# Designing a small binder for the GTPase Obg: strand 2 and helix 1 at the interface

The target is the Obg domain of GTPase Obg from *Desulfotalea psychrophila*.

Target sequence: MAFVDEAKFFVKAGDGGNGCVSFRREKFVPKGGPNGGDGGKGGDVIMVASSKVQSLIDFRYRSHFKAERGVHGQGRDMHGRGGKDCYMDIPVGSVVKDSETGRVLADLSEEGEEFVVAQGGSGGMGNPHFSSGSNRTPRVATKGKLGEEKWLLIELKLM

Starting binder sequence: MKIDVVLYDEDGEKQEAEVWISDGLSEDEIIEIIYEVAKKIWKEDDLEWVKENYAIERDGNTYTVFKR

The predicted pose of the binder on its target:
């Protein structure tokens, strides 16, 4: 049975959803106020140290881990749902490095220890955030931020 | 018309916005709108401070706001 003590893999946190530009539509009201919803936050990629995982063999068969994107905001103040996080169980005693820079990002030495290895992007703002006394019908929304993505190296410390 | 606005704050943090503007606005009018958007995004009280400390460059339909 193969024992894998290091693995390279790709993680992609979810992008944030965009904010929306939308306005209330009411009969006999020519300019309704803004009601665009915010985008949802993208999901994080989270590593969890687990004593139930004894080797890095799973990375031999699955090397890409992605969290869900946040949902775009919609009209009528409908805010986008956040994306689900992606959880990765790795062995206790794993060292996580950025594959491109070689920098150590985490040393997961305790059972149940969690590390957010890639952060989901924040959701964008809908147009109500841009209201003012001088602009009661703002036509502005921000985009969601991209989620982090990285190539990573996990090394299992030999104890 | 729609323009894309890319903003970098003093810490280098990037924000993107979509801004819908009237057709026929002058470049100066567009620039003024973009400074107002930056002020709102960064929650600054002083528009003139934003103008004094940040520049705007255009590339096609994209306007980039960055520290002077």
């Amino acid at each position: 049975m193969a024992f894998v003590d290091e693995a390279k893999f790709f993680v992609k946190a979810g992008d944030g959803g965009n904010g929306c530009v939308s306005f209330r539509r009411e009969k006999f009201v020519p300019k309704g106020g803004p009601n665009g919803g915010d985008g949802g936050k993208g999901g994080d990629v989270i590593m969890v140290a687990s004593s139930k995982v004894q080797s890095l063999i799973d990375f031999r068969y699955r090397s890409h881990f992605k969290a869900e994107r946040g949902v775009h905001g919609q009209g009528r103040d409908m805010h986008g749902r956040g994306g689900k996080d992606c959880y990765m169980d790795i062995p206790v005693g794993s060292v996580v490095k950025d594959s491109e820079t070689g920098r150590v990002l985490a040393d997961l030495s305790e059972e149940g220890e969690e590390f957010v290895v890639a952060q989901g992007g924040s959701g964008g703002m809908g147009n109500p955030h841009f209201s003012s006394g001088s602009n009661r019908t703002p036509r502005v929304a921000t985009k969601g931020k991209l989620g982090e993505e990285k190539w990573l190296l996990i090394e299992l410390k030999l104890m | 018309m729609k323009i894309d606005v890319v903003l970098y704050d003093e810490d280098g943090e990037k924000q993107e916005a979509e801004v819908w503007i009237s057709d026929g606005l002058s470049e100066d009018e567009i620039i003024e709108i973009i400074y107002e958007v930056a002020k709102k995004i960064w929650k600054e009280d002083d528009l003139e401070w934003v103008k004094e400390n940040y520049a705007i460059e255009r590339d096609g339909n994209t306007y980039t706001v960055f520290k002077r």

Every structure and every verdict on binding below is a computed estimate of interface quality, and no experiment stands behind any of them.

## Strand 2 and helix 1

The first round makes three mutations in the binder: aspartate in place of Glu13, isoleucine in place of Glu18 and valine in place of Lys40. On strand 2, Glu13 forms a salt bridge with the target's Lys145, while Glu18 pairs through its backbone with target Ala141 and lies against Lys143. On helix 1, Lys40 rests on target Phe130 and its side chain hydrogen-bonds to the backbone of Ser131. The triple mutant is predicted to bind better than the start, and all three mutations carry forward. Asp13 now only grazes Lys145, Ile18 keeps both of its predecessor's contacts, and Val40 still covers Phe130. A nonpolar valine probably suits that aromatic ring better than a charged lysine, though the round cannot separate the three effects.

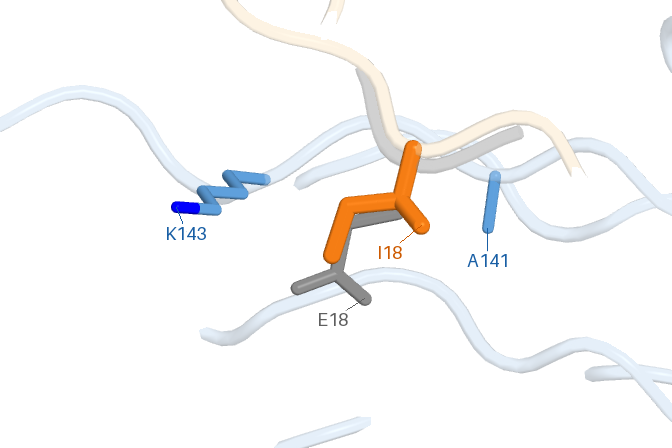
Isoleucine (orange) in place of the binder's Glu18 (gray), near target Ala141 and Lys143 (blue). Only one of the repeated predictions is pictured each time, with dashes for its possible hydrogen bonds; the discussion ignores those that don't recur across predictions.

The second round puts serine in place of Gln15, asparagine in place of Glu16 and glutamine in place of Ala17, all on strand 2. Gln15 packs against target Thr142 and its side chain hydrogen-bonds to the backbone of Lys143. Glu16 meets Lys143 through a backbone hydrogen bond, side-chain packing and a salt bridge, and Ala17 sits on Thr142. These mutations are expected to hurt binding badly, so the current lead stays. The model no longer places the binder with any confidence, which leaves no new contacts to read. One likely factor is that asparagine has no charge with which to answer Lys143.

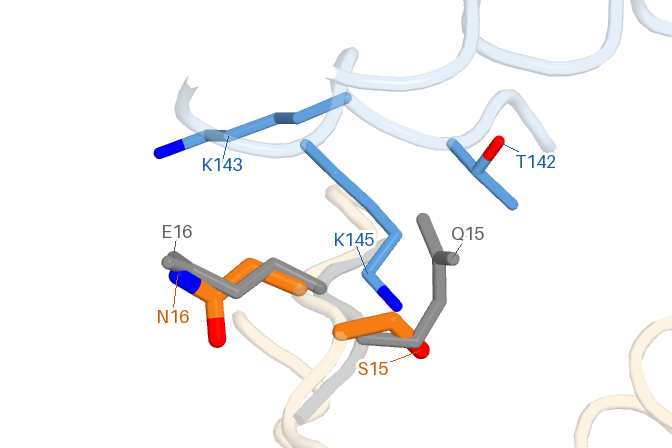
Asparagine in place of Glu16 and serine in place of Gln15, laid onto the earlier design's pose near target Thr142, Lys143 and Lys145.

Next come tryptophan in place of Lys14, glutamine in place of Ala17 and alanine in place of Val40. Lys14 makes only slight contact with target Lys145, Ala17 packs on Thr142, and Val40 covers Phe130. The variant scores far below the current lead, which is kept. Again the predicted pose is unreliable. Alanine offers Phe130 less nonpolar surface than valine does, which may contribute, but the three mutations cannot be told apart.

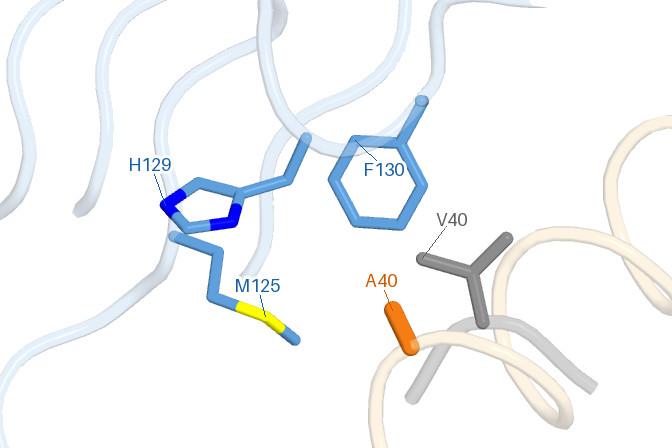
Alanine in place of Val40, near target Met125, His129 and Phe130.

## Position 17, against Thr142

This round makes one mutation, valine in place of Ala17, the small residue that packs on target Thr142. Valine is predicted to bind worse, and alanine stays in the current lead. The new side chain has only loose contact with Val140, Ala141 and Thr142. The likely reason is size: there seems to be little room here for anything larger than alanine.

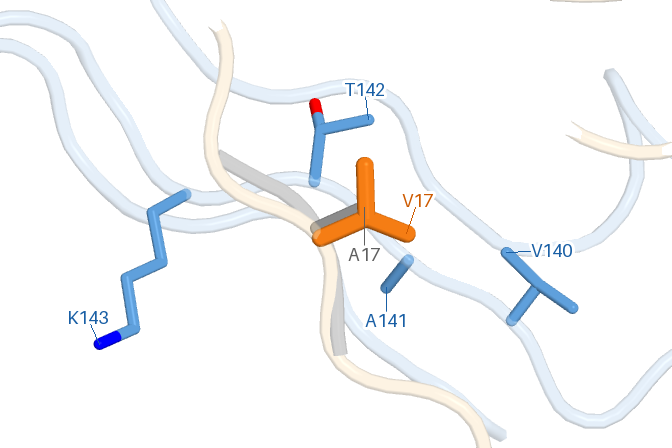
Valine in place of Ala17, near target Val140, Ala141, Thr142 and Lys143.

The same position is tried again with isoleucine in place of Ala17, so the contact at stake is once more the one with Thr142. Binding is predicted to be severely impaired, and the current lead is unchanged. This time the model finds no dependable placement at all. Isoleucine is larger than valine and the predicted loss is larger too, which fits the idea of a tight space.

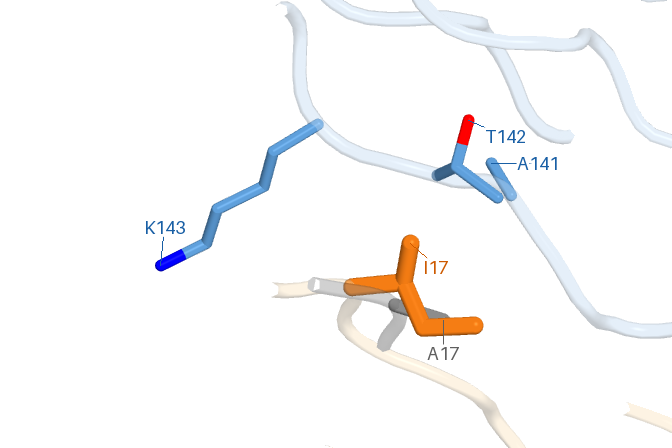
Isoleucine in place of Ala17, laid onto the earlier design's pose near target Ala141, Thr142 and Lys143.

## Along strand 2, from Lys145 to Arg139

Further along the strand, this round places tyrosine in place of Trp20. The tryptophan packs on target Val21 and Arg139 and forms a backbone hydrogen bond with Arg139. The variant scores level with the current lead, which keeps its tryptophan. Tyr20 reproduces every one of those contacts. Both side chains are aromatic, and that shared character may be what matters here.

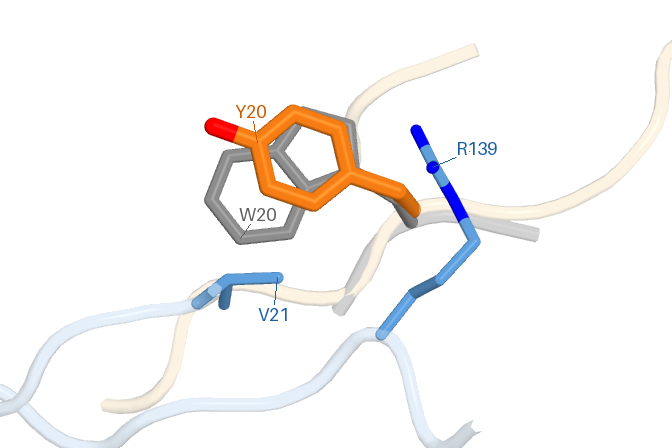
Tyrosine in place of Trp20, near target Val21 and Arg139.

The next round combines alanine in place of Asp13, glycine in place of Lys14 and leucine in place of Ile18. Asp13 and Lys14 each touch target Lys145 lightly, while Ile18 holds Ala141 through its backbone and packs on Lys143. The trio is predicted to bind far worse, and none of it is kept. The pose is lost, so no single mutation can be blamed. Alanine does remove a negative charge facing Lys145, which is one plausible cost.

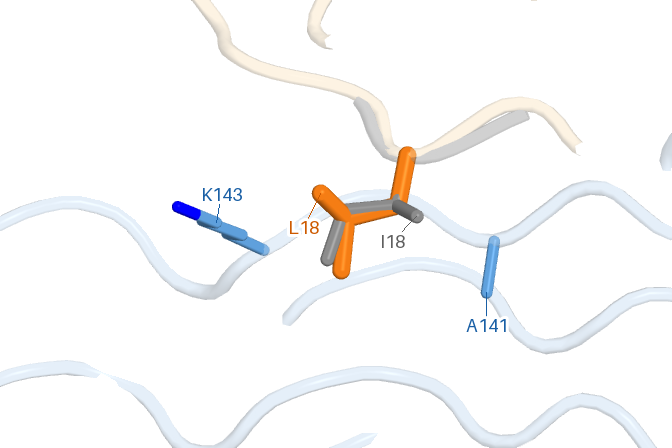
Leucine in place of Ile18, near target Ala141 and Lys143.

Now phenylalanine goes in place of Asp4, threonine in place of Gln15 and glutamate in place of Val19. Asp4, on strand 1, has no steady contact with the target. Gln15 packs on Thr142 and hydrogen-bonds to the backbone of Lys143, and Val19 packs on Val140. Together these mutations are expected to help, and all three enter the current lead. Phe4 still touches nothing on the target, Thr15 keeps the packing on Thr142 without the hydrogen bond, and Glu19 still lies on Val140. The listed contacts do not explain the gain.

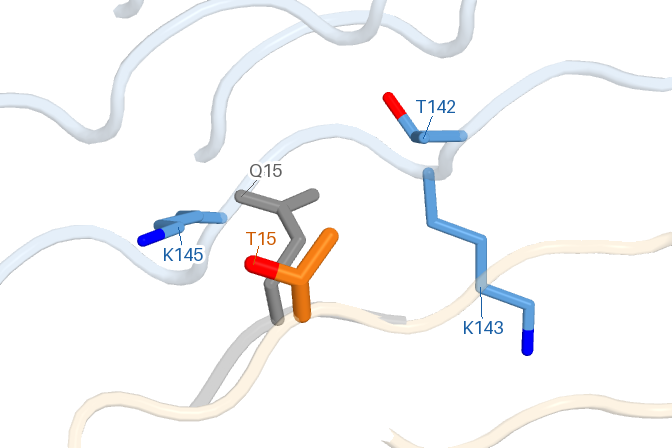
Threonine in place of Gln15, near target Thr142, Lys143 and Lys145.

The following round sets tyrosine in place of Lys14, tyrosine in place of Thr15 and lysine in place of Trp20. Lys14 brushes target Lys145, Thr15 packs on Thr142, and Trp20 covers Val21 and Arg139 while pairing with Arg139 through its backbone. The result scores far below the current lead and is dropped. No trustworthy pose emerges. Lysine would bring a positive charge toward the positively charged Arg139, a probable handicap, though the tyrosines may share the blame.

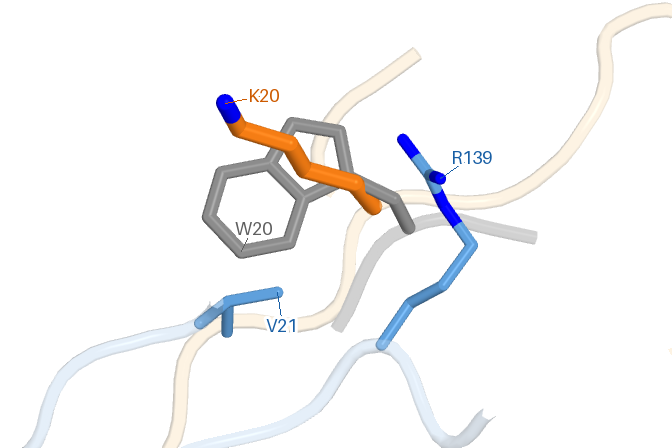
Lysine in place of Trp20, near target Val21 and Arg139.

Another round restores three residues of the starting design: glutamine in place of Thr15, glutamate in place of Ile18 and valine in place of Glu19. In the current lead, Thr15 packs on target Thr142, Ile18 makes a backbone hydrogen bond with Ala141, and Glu19 packs on Val140. The reversion is predicted to impair binding, and the current lead stands. Gln15 shifts its packing to Lys145, Glu18 adds packing on Lys143, and Val19 keeps Val140. The loss of packing on Thr142 may matter, since the other contacts are kept or extended.

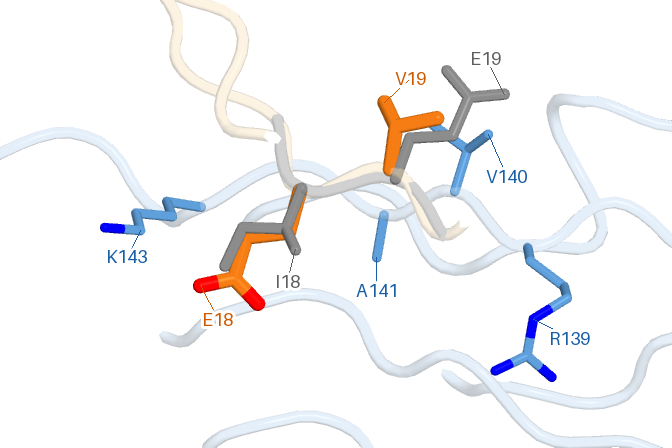
Glutamate in place of Ile18 and valine in place of Glu19, near target Arg139, Val140, Ala141 and Lys143.

## Helix 1 and the strand beside it

On helix 1, leucine goes in place of Trp42, a residue with no steady contact with the target. This single mutation is predicted to improve binding, and Leu42 joins the current lead. Leucine does not reach the target either, but its neighbor Ile41 now packs on target Met125. The benefit therefore looks indirect, perhaps passing through that neighbor.

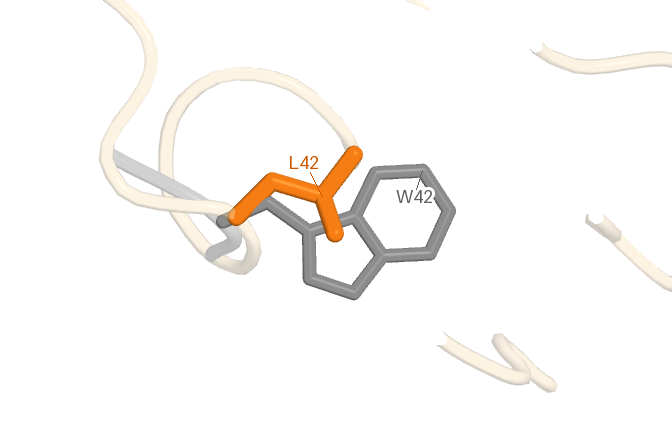
Leucine in place of Trp42, with no target residue close enough to be drawn.

The three reversions return on this new background: glutamine in place of Thr15, glutamate in place of Ile18 and valine in place of Glu19. Here Thr15 packs on target Thr142 and hydrogen-bonds to Lys145, Ile18 pairs with Ala141 through its backbone, and Glu19 packs on Val140. The variant is predicted to bind far worse, and the current lead is retained. Gln15 has only faint contact with Thr142 and Lys145. Glu18 gains packing and a salt bridge with Lys143, Val19 keeps Val140, and Trp20 gains Val21, yet Asp13 loses its salt bridge with Lys145. Losses around Lys145 may outweigh the gains at Lys143.

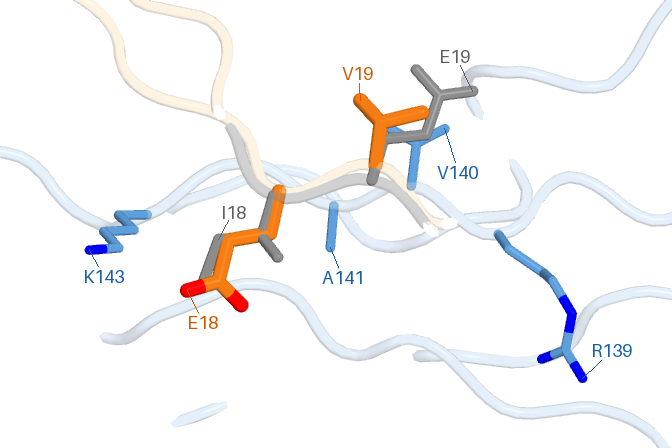
Glutamate in place of Ile18 and valine in place of Glu19 on the later background, near target Arg139, Val140, Ala141 and Lys143.

One of those mutations is then tested alone: valine in place of Glu19, which packs on target Val140. Predicted binding is essentially unchanged, and glutamate stays. Valine packs on Val140 just as glutamate does, so either side chain seems acceptable. The penalty of the previous round thus probably lies with positions 15 and 18, alone or together.

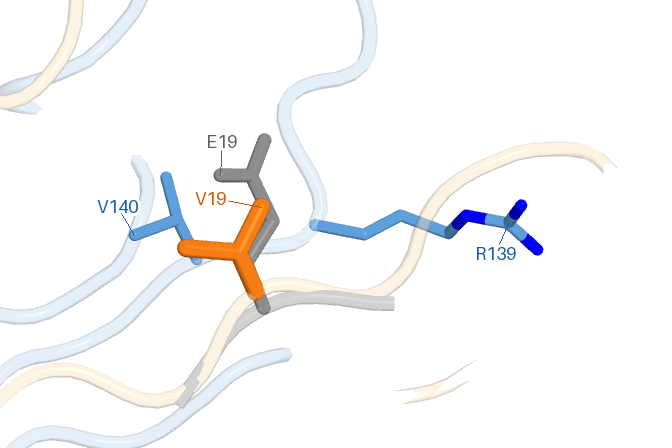
Valine in place of Glu19, near target Arg139 and Val140.

## The lysine pair, Val140 and Phe130

Tyrosine in place of Glu16, glycine in place of Glu19 and methionine in place of Trp20 make up this round. Glu16 has its backbone bond, packing and salt bridge with target Lys143, Glu19 packs on Val140, and Trp20 packs on and backbone-bonds to Arg139. The mutations are expected to hurt greatly, and the current lead holds. Tyr16 keeps all but the salt bridge, Gly19 hardly meets Arg139 and Val140, and Met20 retains both contacts. The missing charge at position 16 is a reasonable suspect, as is the missing side chain at 19.

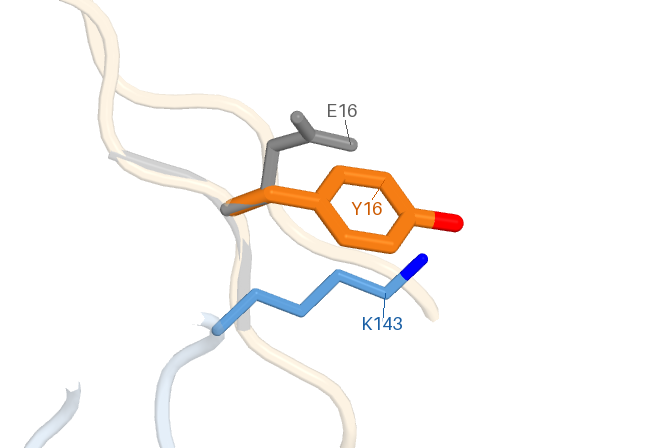
Tyrosine in place of Glu16, near target Lys143.

Next, tyrosine goes in place of Thr15, aspartate in place of Glu16 and methionine in place of Ile18. Thr15 packs on target Thr142 and hydrogen-bonds to Lys145, Glu16 grips Lys143 in its three ways, and Ile18 pairs with Ala141 through its backbone. This set scores far below the current lead and is set aside. Tyr15 keeps the bond to Lys145 but packs there instead of on Thr142, Asp16 loses the salt bridge, and Met18 keeps its backbone bond. Aspartate has the right charge but is shorter than glutamate, which may be why the salt bridge goes.

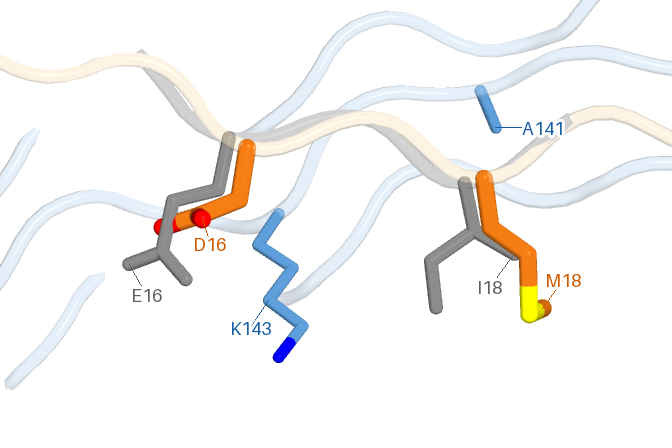
Aspartate in place of Glu16 and methionine in place of Ile18, near target Ala141 and Lys143.

Then come glutamate in place of Asp13, tryptophan in place of Glu16 and isoleucine in place of Val37. Asp13 packs on and forms a salt bridge with target Lys145, Glu16 does the same with Lys143 besides its backbone bond, and Val37, on helix 1, packs on Phe130 and Val140. Binding is predicted to be much worse, and the current lead remains. Glu13 barely reaches Lys145, Trp16 lacks the salt bridge, and Ile37 keeps only Val140. Losing both charge pairs at once is a likely cost.

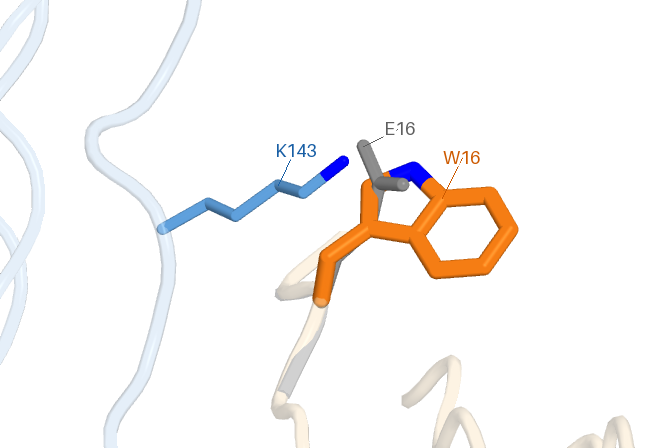
Tryptophan in place of Glu16, near target Lys143.

This round brings tyrosine in place of Asp13, tyrosine in place of Thr15 and methionine in place of Val37. The residues replaced hold target Lys145 by salt bridge, Thr142 and Lys145 by packing and a hydrogen bond, and Phe130 and Val140 by packing. Predicted binding falls sharply, and the current lead is kept. The pose is too uncertain to interpret. Tyrosine cannot supply the negative charge of Asp13, one plausible cause among three mutations.

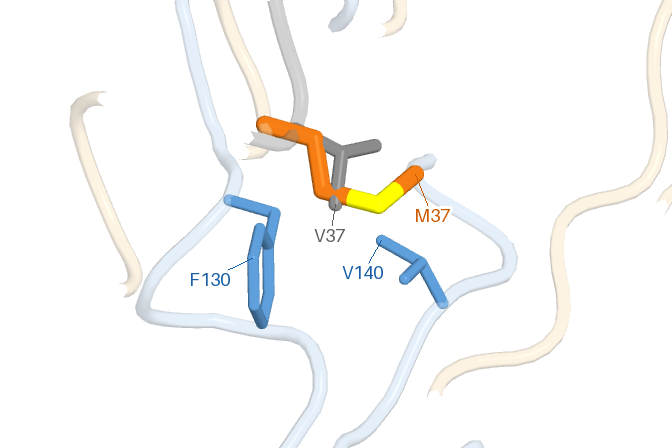
Methionine in place of Val37, near target Phe130 and Val140.

A single mutation follows, phenylalanine in place of Glu19, which packs on target Val140. Phenylalanine is predicted to bind worse, and glutamate remains. Phe19 still packs on Val140, and Trp20 even gains Val21, so the contacts do not account for the drop. The bulk of the aromatic ring is a possible reason.

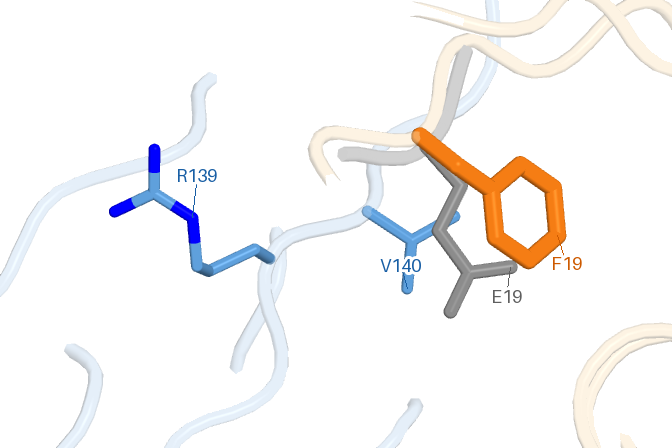
Phenylalanine in place of Glu19, near target Arg139 and Val140.

## The whole interface

The best design overall is the current lead as it stood after leucine replaced Trp42. It differs from the start by Phe4, Asp13, Thr15, Ile18, Glu19, Val40 and Leu42, and it is predicted to bind far better.

Final binder sequence: MKIFVVLYDEDGDKTEAIEWISDGLSEDEIIEIIYEVAKVILKEDDLEWVKENYAIERDGNTYTVFKR

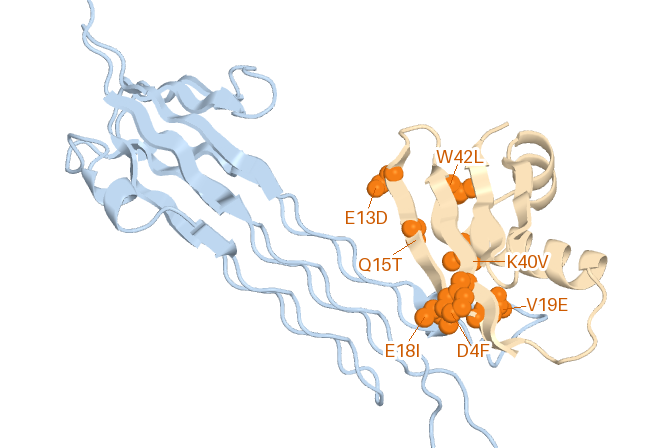
The whole final complex, with the target in pale blue, the binder in pale orange and the side chains that differ from the start as orange spheres.

## What this target wants from a binder

The predictions favor a strand laid along target residues 139 to 145, with a helix covering Phe130. The firmest lesson is at position 17, which faces Thr142: alanine is preferred, valine is worse and isoleucine far worse, each tested alone. Position 19, over Val140, accepts valine or glutamate equally, but not phenylalanine. Position 20, beside Arg139, does equally well with tryptophan or tyrosine. Lysine and methionine there appear only in combinations that fail.

The other lessons are less certain, because the mutations came in groups. Lys143 and Lys145 appear to want negative charge, from Glu16 and Asp13. Every replacement of Glu16 accompanies a large predicted loss, as does every replacement of Asp13 once it is in place. Threonine at 15 and isoleucine at 18 belong to the best design, and each change away from them comes with a predicted loss.

On the helix, nonpolar Val37, Val40 and Ile41 cover Phe130 and its neighbors. Ile41 was never varied, and the others changed only in company. Leucine at 42 helps on its own without touching the target, a reminder that residues behind an interface can matter too. The predictions advise against bulk at position 17, and they give reason for caution about removing the acids that face the two lysines.